This site on a cysteine hydrolase from a Candidatus Methanomethylophilaceae archaeon poses a mixed chemical problem. Oily side chains lie among charged groups and loop backbone, so a binder must cover nonpolar surface without stranding polar atoms. Every structure and effect here is predicted, and none rests on a binding measurement.

Target: MGSDGHMQDPLNGFSDRKVALIIIDVQNKFVDPEGPVMGSLMKRMGRINEAADAFRRTGNPVVVVLFDGDSHNPGGENPDGLVDGLRTSETDEFVHKSYMNSFRETDLEEVVKKHGCTGVVLAGLVAQYCVISTYYAAFDHGLVPYMLKGGIASNIEEKADSVERICKCVGMEDILGNVNFSGKA

Starting binder: SDVDNSTPEDRDEARAFLRRMKEIYAPEGLDDPEDRRIMFILMFGDLRADFPNMSDAQIRAIIEEIVQ

Co-folded model of the target and the binder:
Amino acid sequence: MGSDGHMQDPLNGFSDRKVALIIIDVQNKFVDPEGPVMGSLMKRMGRINEAADAFRRTGNPVVVVLFDGDSHNPGGENPDGLVDGLRTSETDEFVHKSYMNSFRETDLEEVVKKHGCTGVVLAGLVAQYCVISTYYAAFDHGLVPYMLKGGIASNIEEKADSVERICKCVGMEDILGNVNFSGKA
Amino acid sequence: SDVDNSTPEDRDEARAFLRRMKEIYAPEGLDDPEDRRIMFILMFGDLRADFPNMSDAQIRAIIEEIVQ
């Protein structure tokens, strides 16, 4: 009987957890201006920026992950660059990757842990590829993963919805209720 | 220049790796053109990282073979 309350924490201690926001692959080369990924991202960009602003205002880290390795992809004039509308700051960390798993052969674990984080909140694209791959990889790196509710995009909306249903998600109310997000900046 | 220094063995290994990657990440196939574009970009990253002696042109040719 006495342990039931502890087993009813669906967010695995999020309210006390120091977390980094990880924004994955929000780059022009992944987003056809007329295509489904752009539509999906535009619906979610406001949420991603809102979360990033909250992290920055309270001194919590924001890490922007960039996919390398396509110098010949014709994604317009700046294919590797960030999609217009995503806000960044001088305090943001930048991590480059070549694999779907954002931890694989990158500094991501080191960057997150140097800030004292034991968890990560994931946003960006593509839900069924890099985002979910990074989510499940986090455990092997000693980090508790969460999806930013309404912050993961896909070329197929049904897959973004499915990822949010099977993965742990946190919304803005959860973030703002986290003890590490109390009014400092 | 984009000079290819890969061996036939390198190219066979790259093909096998990409076929497995496709099976894992796109088991329903890549009929959707935008899904093919996304997977192409992801495969390009993997091959460039894993096969540094392979030219970008050779990497593209192998990916085109696999995503069709």

Each round mutates the reference, the best binder so far.

## Round 1

What follows from E to R at position 28, R to K at 37 and R to M at 48?

Prediction: The variant ranks far lower and cannot be placed reliably. Binder loop residue E28 forms a salt bridge with target K159, which arginine could repel. Both original arginines, in helix 2, only graze the target.

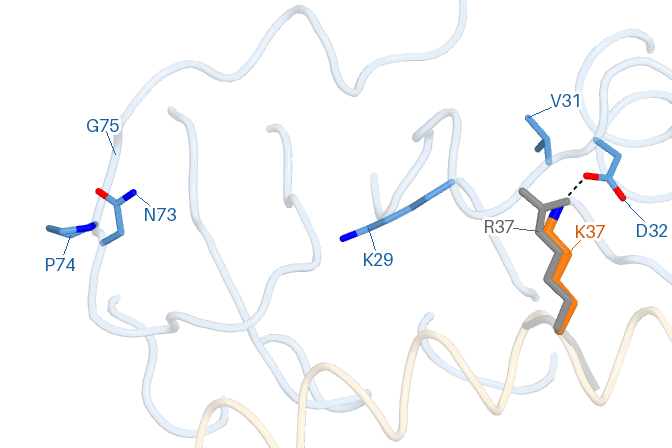
R to K at 37 near target K29, D32 and N73, with old side chains gray, new ones orange and target residues blue. Here and below, any dashes link polar atoms that lie close in one sampled model; the text follows the consensus of the predictions, so the two can differ.

## Round 2

How do R to Q at position 48 and V to I at 67 fare?

Prediction: The ranking is essentially unchanged, and the reference stays. Position 48 trades a glancing contact with target D70 for one with G69. Position 67, in helix 3, makes no lasting contact either way.

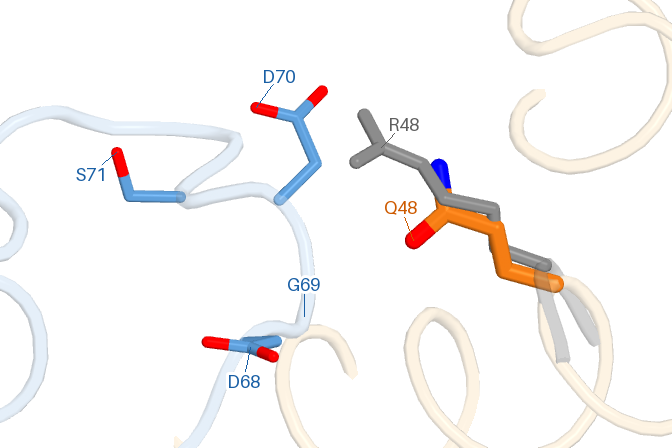
R to Q at 48 near target G69 and D70.

## Round 3

What about R to A at position 37 with D to E at 56?

Prediction: This pair ranks lower. Alanine gives up light contacts around target K29 and D32, while the longer acid in helix 3 approaches the like-charged target D70. Either could cost.

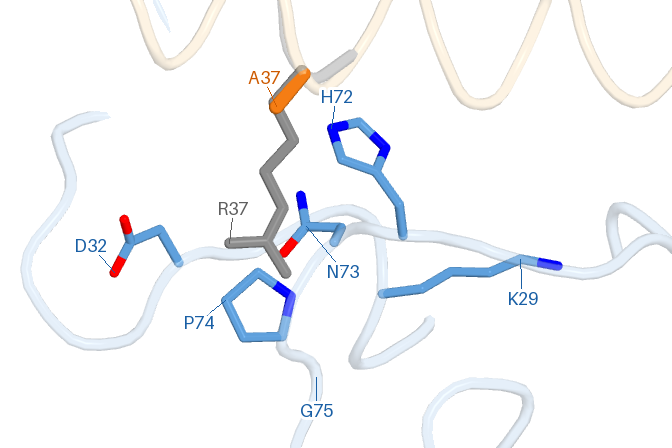
R to A at 37 near target K29, D32 and N73.

## Round 4

What do D to L at position 35 and A to Y at 49 do?

Prediction: They are computed to be strongly unfavorable, leaving the pose uncertain. In helix 2, D35 hydrogen-bonds to target Y129 and N155, which leucine's side chain cannot do. A49 rests against target Y99, where a ring might crowd.

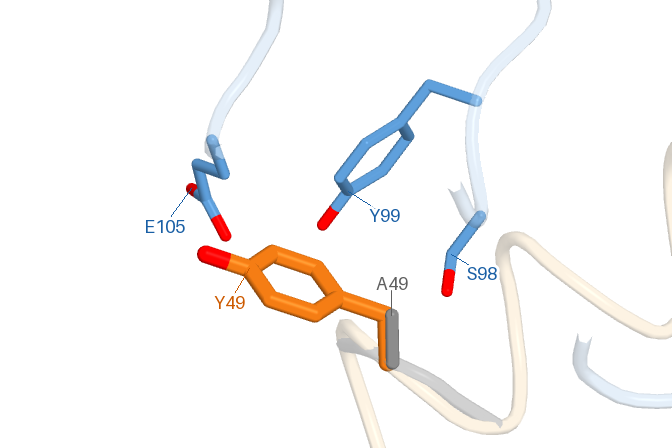
A to Y at 49, overlaid on the reference pose, near target S98 and Y99.

## Round 5

How does the binder respond to E to N at position 34 and A to G at 49?

Prediction: It ranks far lower, with no trustworthy placement. E34, in helix 2, lies along target G35 and P36 and hydrogen-bonds to the V37 backbone. Asparagine may fall short, and glycine may loosen the helix.

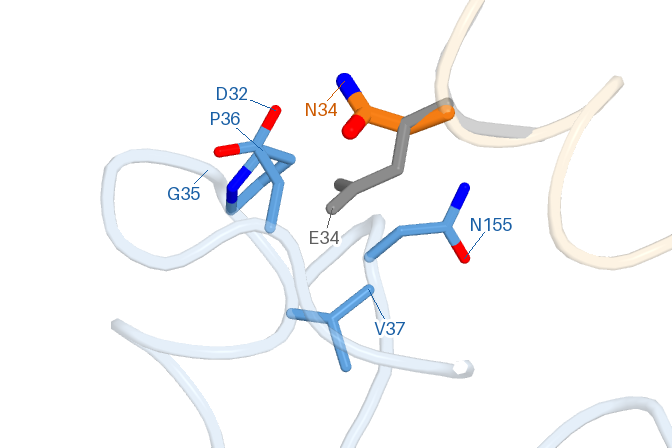
E to N at 34 near target G35, P36 and V37.

## Round 6

What comes of Y to I at position 25 and G to E at 45?

Prediction: The effect is computed to be very unfavorable, and docking becomes doubtful. Isolateucine-sized branching replaces the flat helix 1 ring that covers target M100 and Y129. G45, in helix 2, skims target F67, G69 and S98, perhaps leaving no room for glutamate.

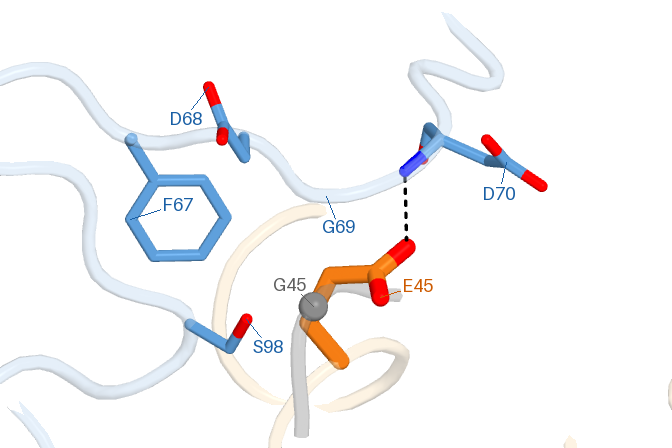
G to E at 45 near target F67, G69 and S98.

## Round 7

And Y to Q at position 25, E to V at 28 and D to E at 56?

Prediction: These rank far lower, without a dependable pose. The ring against target M100 and the acid paired with target K159 disappear together, so neither can be singled out. The original D56 has no steady contact.

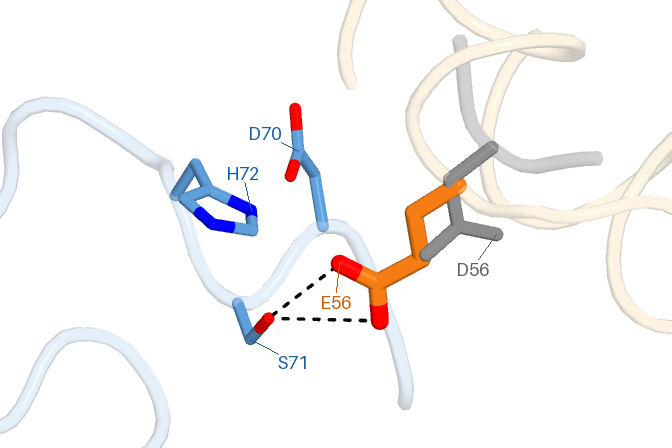
D to E at 56 near target D70 and H72.

## Round 8

Where do D to A at position 46 and R to Q at 48 lead?

Prediction: The pair ranks higher and becomes the reference. A46 keeps the backbone hydrogen bond to target S98 and the contact with Y99, while Q48 brushes target D68 to D70. Alanine may suit helix 2 better than aspartate, though its effect is not isolated.

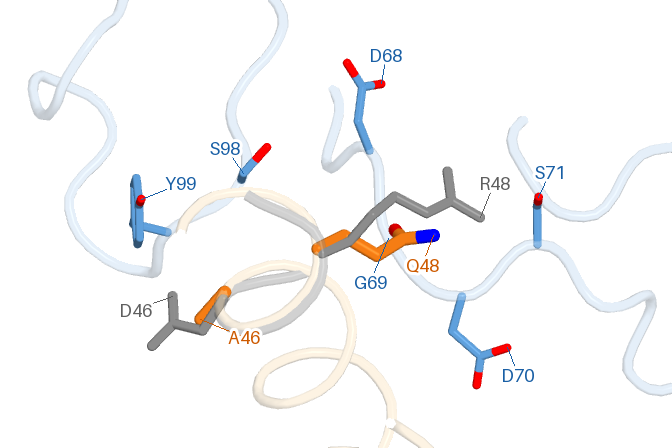
D to A at 46 and R to Q at 48 near target D70, S98 and Y99.

## Round 9

What happens with G to V at position 45 and A to R at 49?

Prediction: The design ranks far lower. V45 presses on target F67, G69 and S98, and R49 on S98 and Y99, but binder A46 loses its backbone bond to S98. Added bulk may wedge the backbones apart.

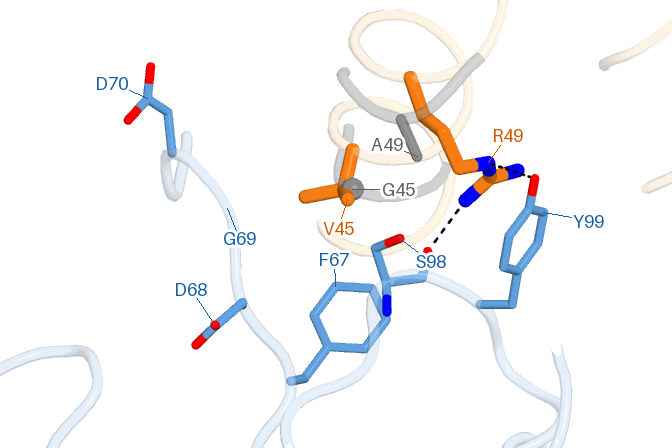
G to V at 45 and A to R at 49 near target F67, S98 and Y99.

## Round 10

What is the effect of R to G at position 11 and D to M at 50?

Prediction: It is computed to be favorable, and both are carried forward. Position 50, in helix 2, gives up a hydrogen bond to target Y99 but still lies against it, and methionine plausibly suits that ring. Binder M21 now meets target M100. Position 11, in helix 1, makes no steady contact.

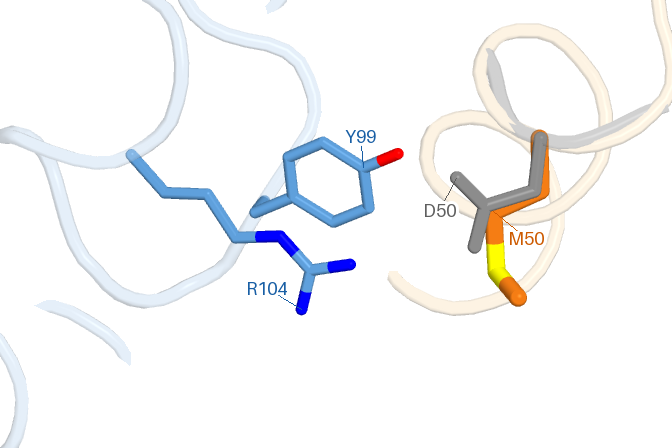
D to M at 50 near target Y99 and R104.

## Round 11

How do I to L at position 38, A to S at 46 and D to L at 56 compare?

Prediction: The trio ranks higher, giving a new reference. In helix 2, L38 adds target F30 and V37 to its contacts with V126, Y129 and N155. S46 adds a hydrogen bond to the target S98 backbone, and L56 removes an acid near target D70. Binder R37 gains a salt bridge with target D32. Any of these may contribute.

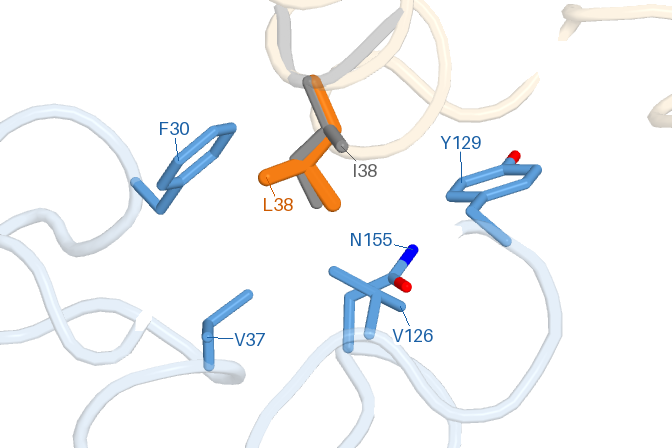
I to L at 38 near target F30, V37 and Y129.

## Round 12

What about E to W at position 28 and D to F at 35?

Prediction: They rank far lower, and the pose is unresolved. By now E28 has no steady contact, so losing D35's hydrogen bonds to target Y129 and N155 is the likelier cause, although tryptophan's bulk could matter.

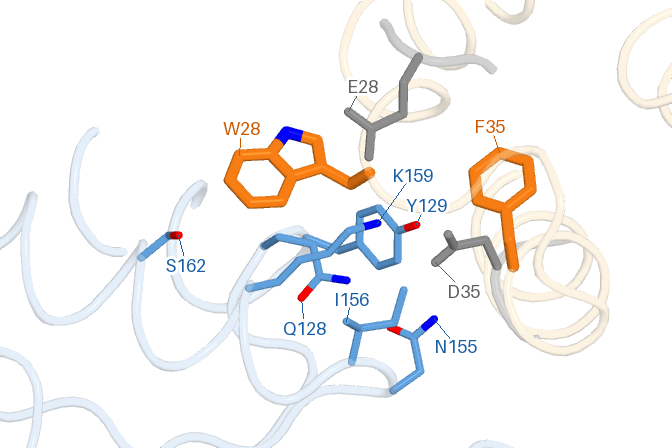
E to W at 28 and D to F at 35 near target Y129, N155 and K159.

## Round 13

What results from E to K at position 34, R to F at 37 and S to K at 46?

Prediction: The set is computed to be highly unfavorable, with placement uncertain. Phenylalanine cannot replace R37's salt bridge to target D32 or its hydrogen bonds to the K29 and F30 backbone. S46's hydroxyl goes too. Removing E34's like charge near target D32 evidently does not compensate.

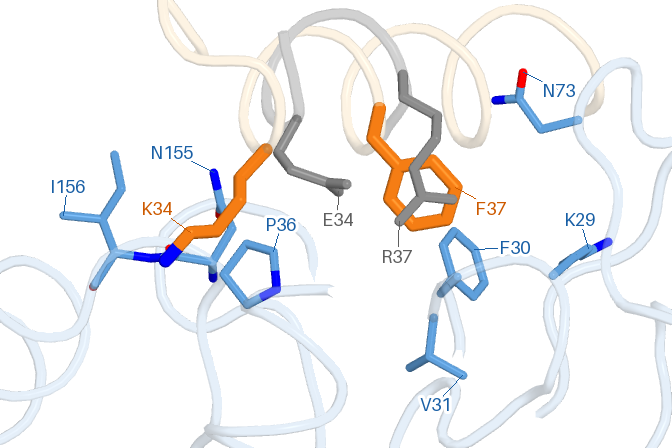
E to K at 34 and R to F at 37, overlaid on the reference pose, near target K29, F30 and P36.

## Round 14

How do M to F at position 21, R to H at 37 and F to Y at 40 fare?

Prediction: Again the variant ranks far lower and lacks a credible pose. Histidine probably lacks the reach and charge that R37 offers target D32. M21 (helix 1) and F40 (helix 2), touching target M100 and H72 respectively, also grow bulkier.

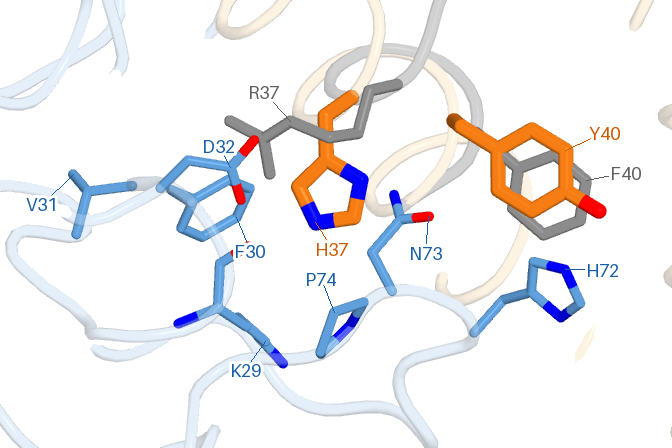
R to H at 37 and F to Y at 40, overlaid on the reference pose, near target D32 and H72.

## Round 15

What do E to Y at position 34 and F to H at 44 bring?

Prediction: This design ranks lower. Y34 lies against target D32, G35 and P36, and H44, in helix 2, keeps contact with target D70. However, binder R37 loses its bonds to the target backbone and L38 leaves target Y129, suggesting a shifted helix.

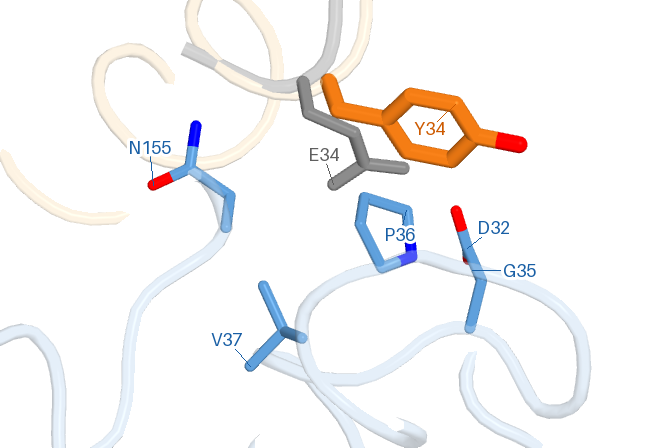
E to Y at 34 near target D32, G35 and P36.

## Round 16

What follows from I to N at position 41 and A to M at 49?

Prediction: The change is computed to be strongly unfavorable. In helix 2, N41 hydrogen-bonds to the backbone of target K29 and H72 but abandons F30 and F67, probably a poor trade. M49 settles against target S98 and Y99, and binder R37's salt bridge breaks.

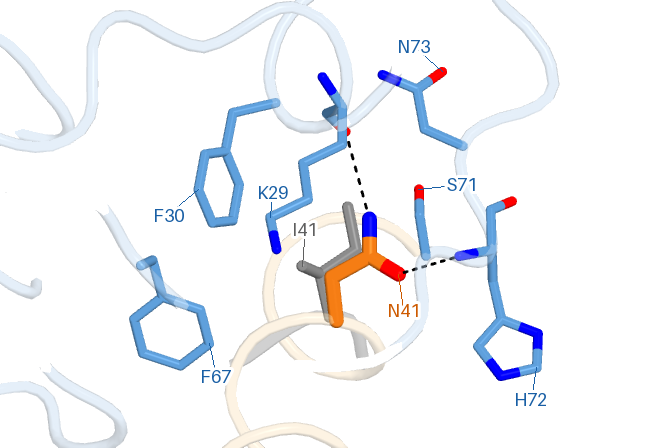
I to N at 41 near target F30, F67 and H72.

## Round 17

And F to Y at position 17, Y to H at 25 and A to R at 49?

Prediction: They rank about level, so the reference stays. In helix 1, position 17 swaps contact with target Y99 for a hydrogen bond to R104, while H25 still covers target M100 and Y129 but loses S133. R49 forms a salt bridge with target E105. Its tolerance here points to V45 as round 9's problem.

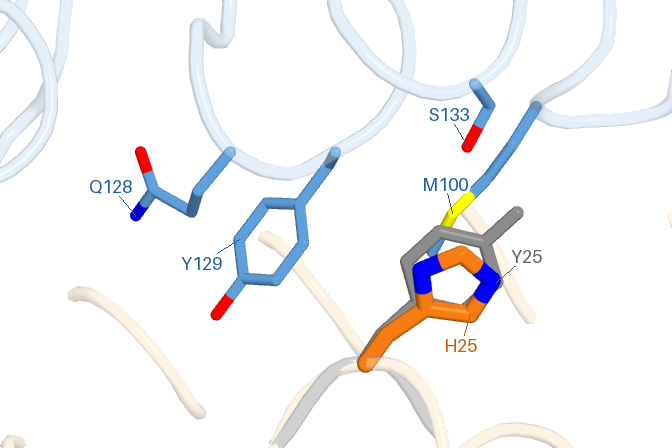
Y to H at 25 near target M100, Y129 and S133.

## Round 18

What happens with S to A at position 46 and M to D at 50?

Prediction: These reversions rank lower. The extra hydrogen bond to target S98 goes. D50 regains its bond to target Y99, but binder F17 leaves that ring, hinting that Y99 prefers nonpolar neighbors.

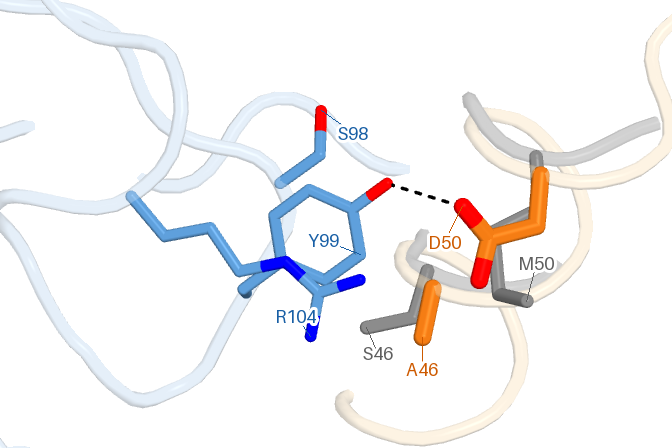
S to A at 46 and M to D at 50 near target S98 and Y99.

## What the target wants

The best design comes from round 11. It ranks far higher than the start and has a confidently predicted interface.

Final binder: SDVDNSTPEDGDEARAFLRRMKEIYAPEGLDDPEDRRLMFILMFGSLQAMFPNMSLAQIRAIIEEIVQ

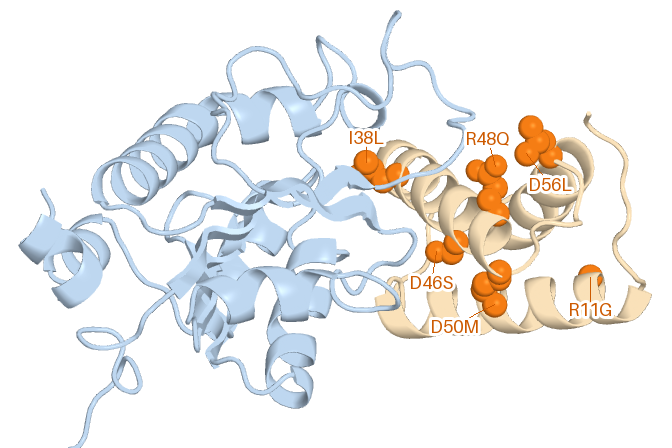
The final complex, target pale blue and binder pale orange, with side chains that differ from the start as orange spheres.

The predictions favor a nonpolar core of binder L38, M39, I41 and L42 over target F30, F67, M100 and Y129, with an aromatic ring at binder position 25 alongside. Polar anchors surround it: binder D35 to target Y129 and N155, R37 to target D32 and nearby backbone, S46 to target S98, and Q48 to target D70. Binder F17 and M50 supply nonpolar cover for target Y99.

They favor keeping binder E34 and G45, and avoiding nonpolar residues at 35, shorter side chains at 37, polarity at 41 and acids at 50 or 56. Because the mutations come in groups, each single-position preference remains an inference.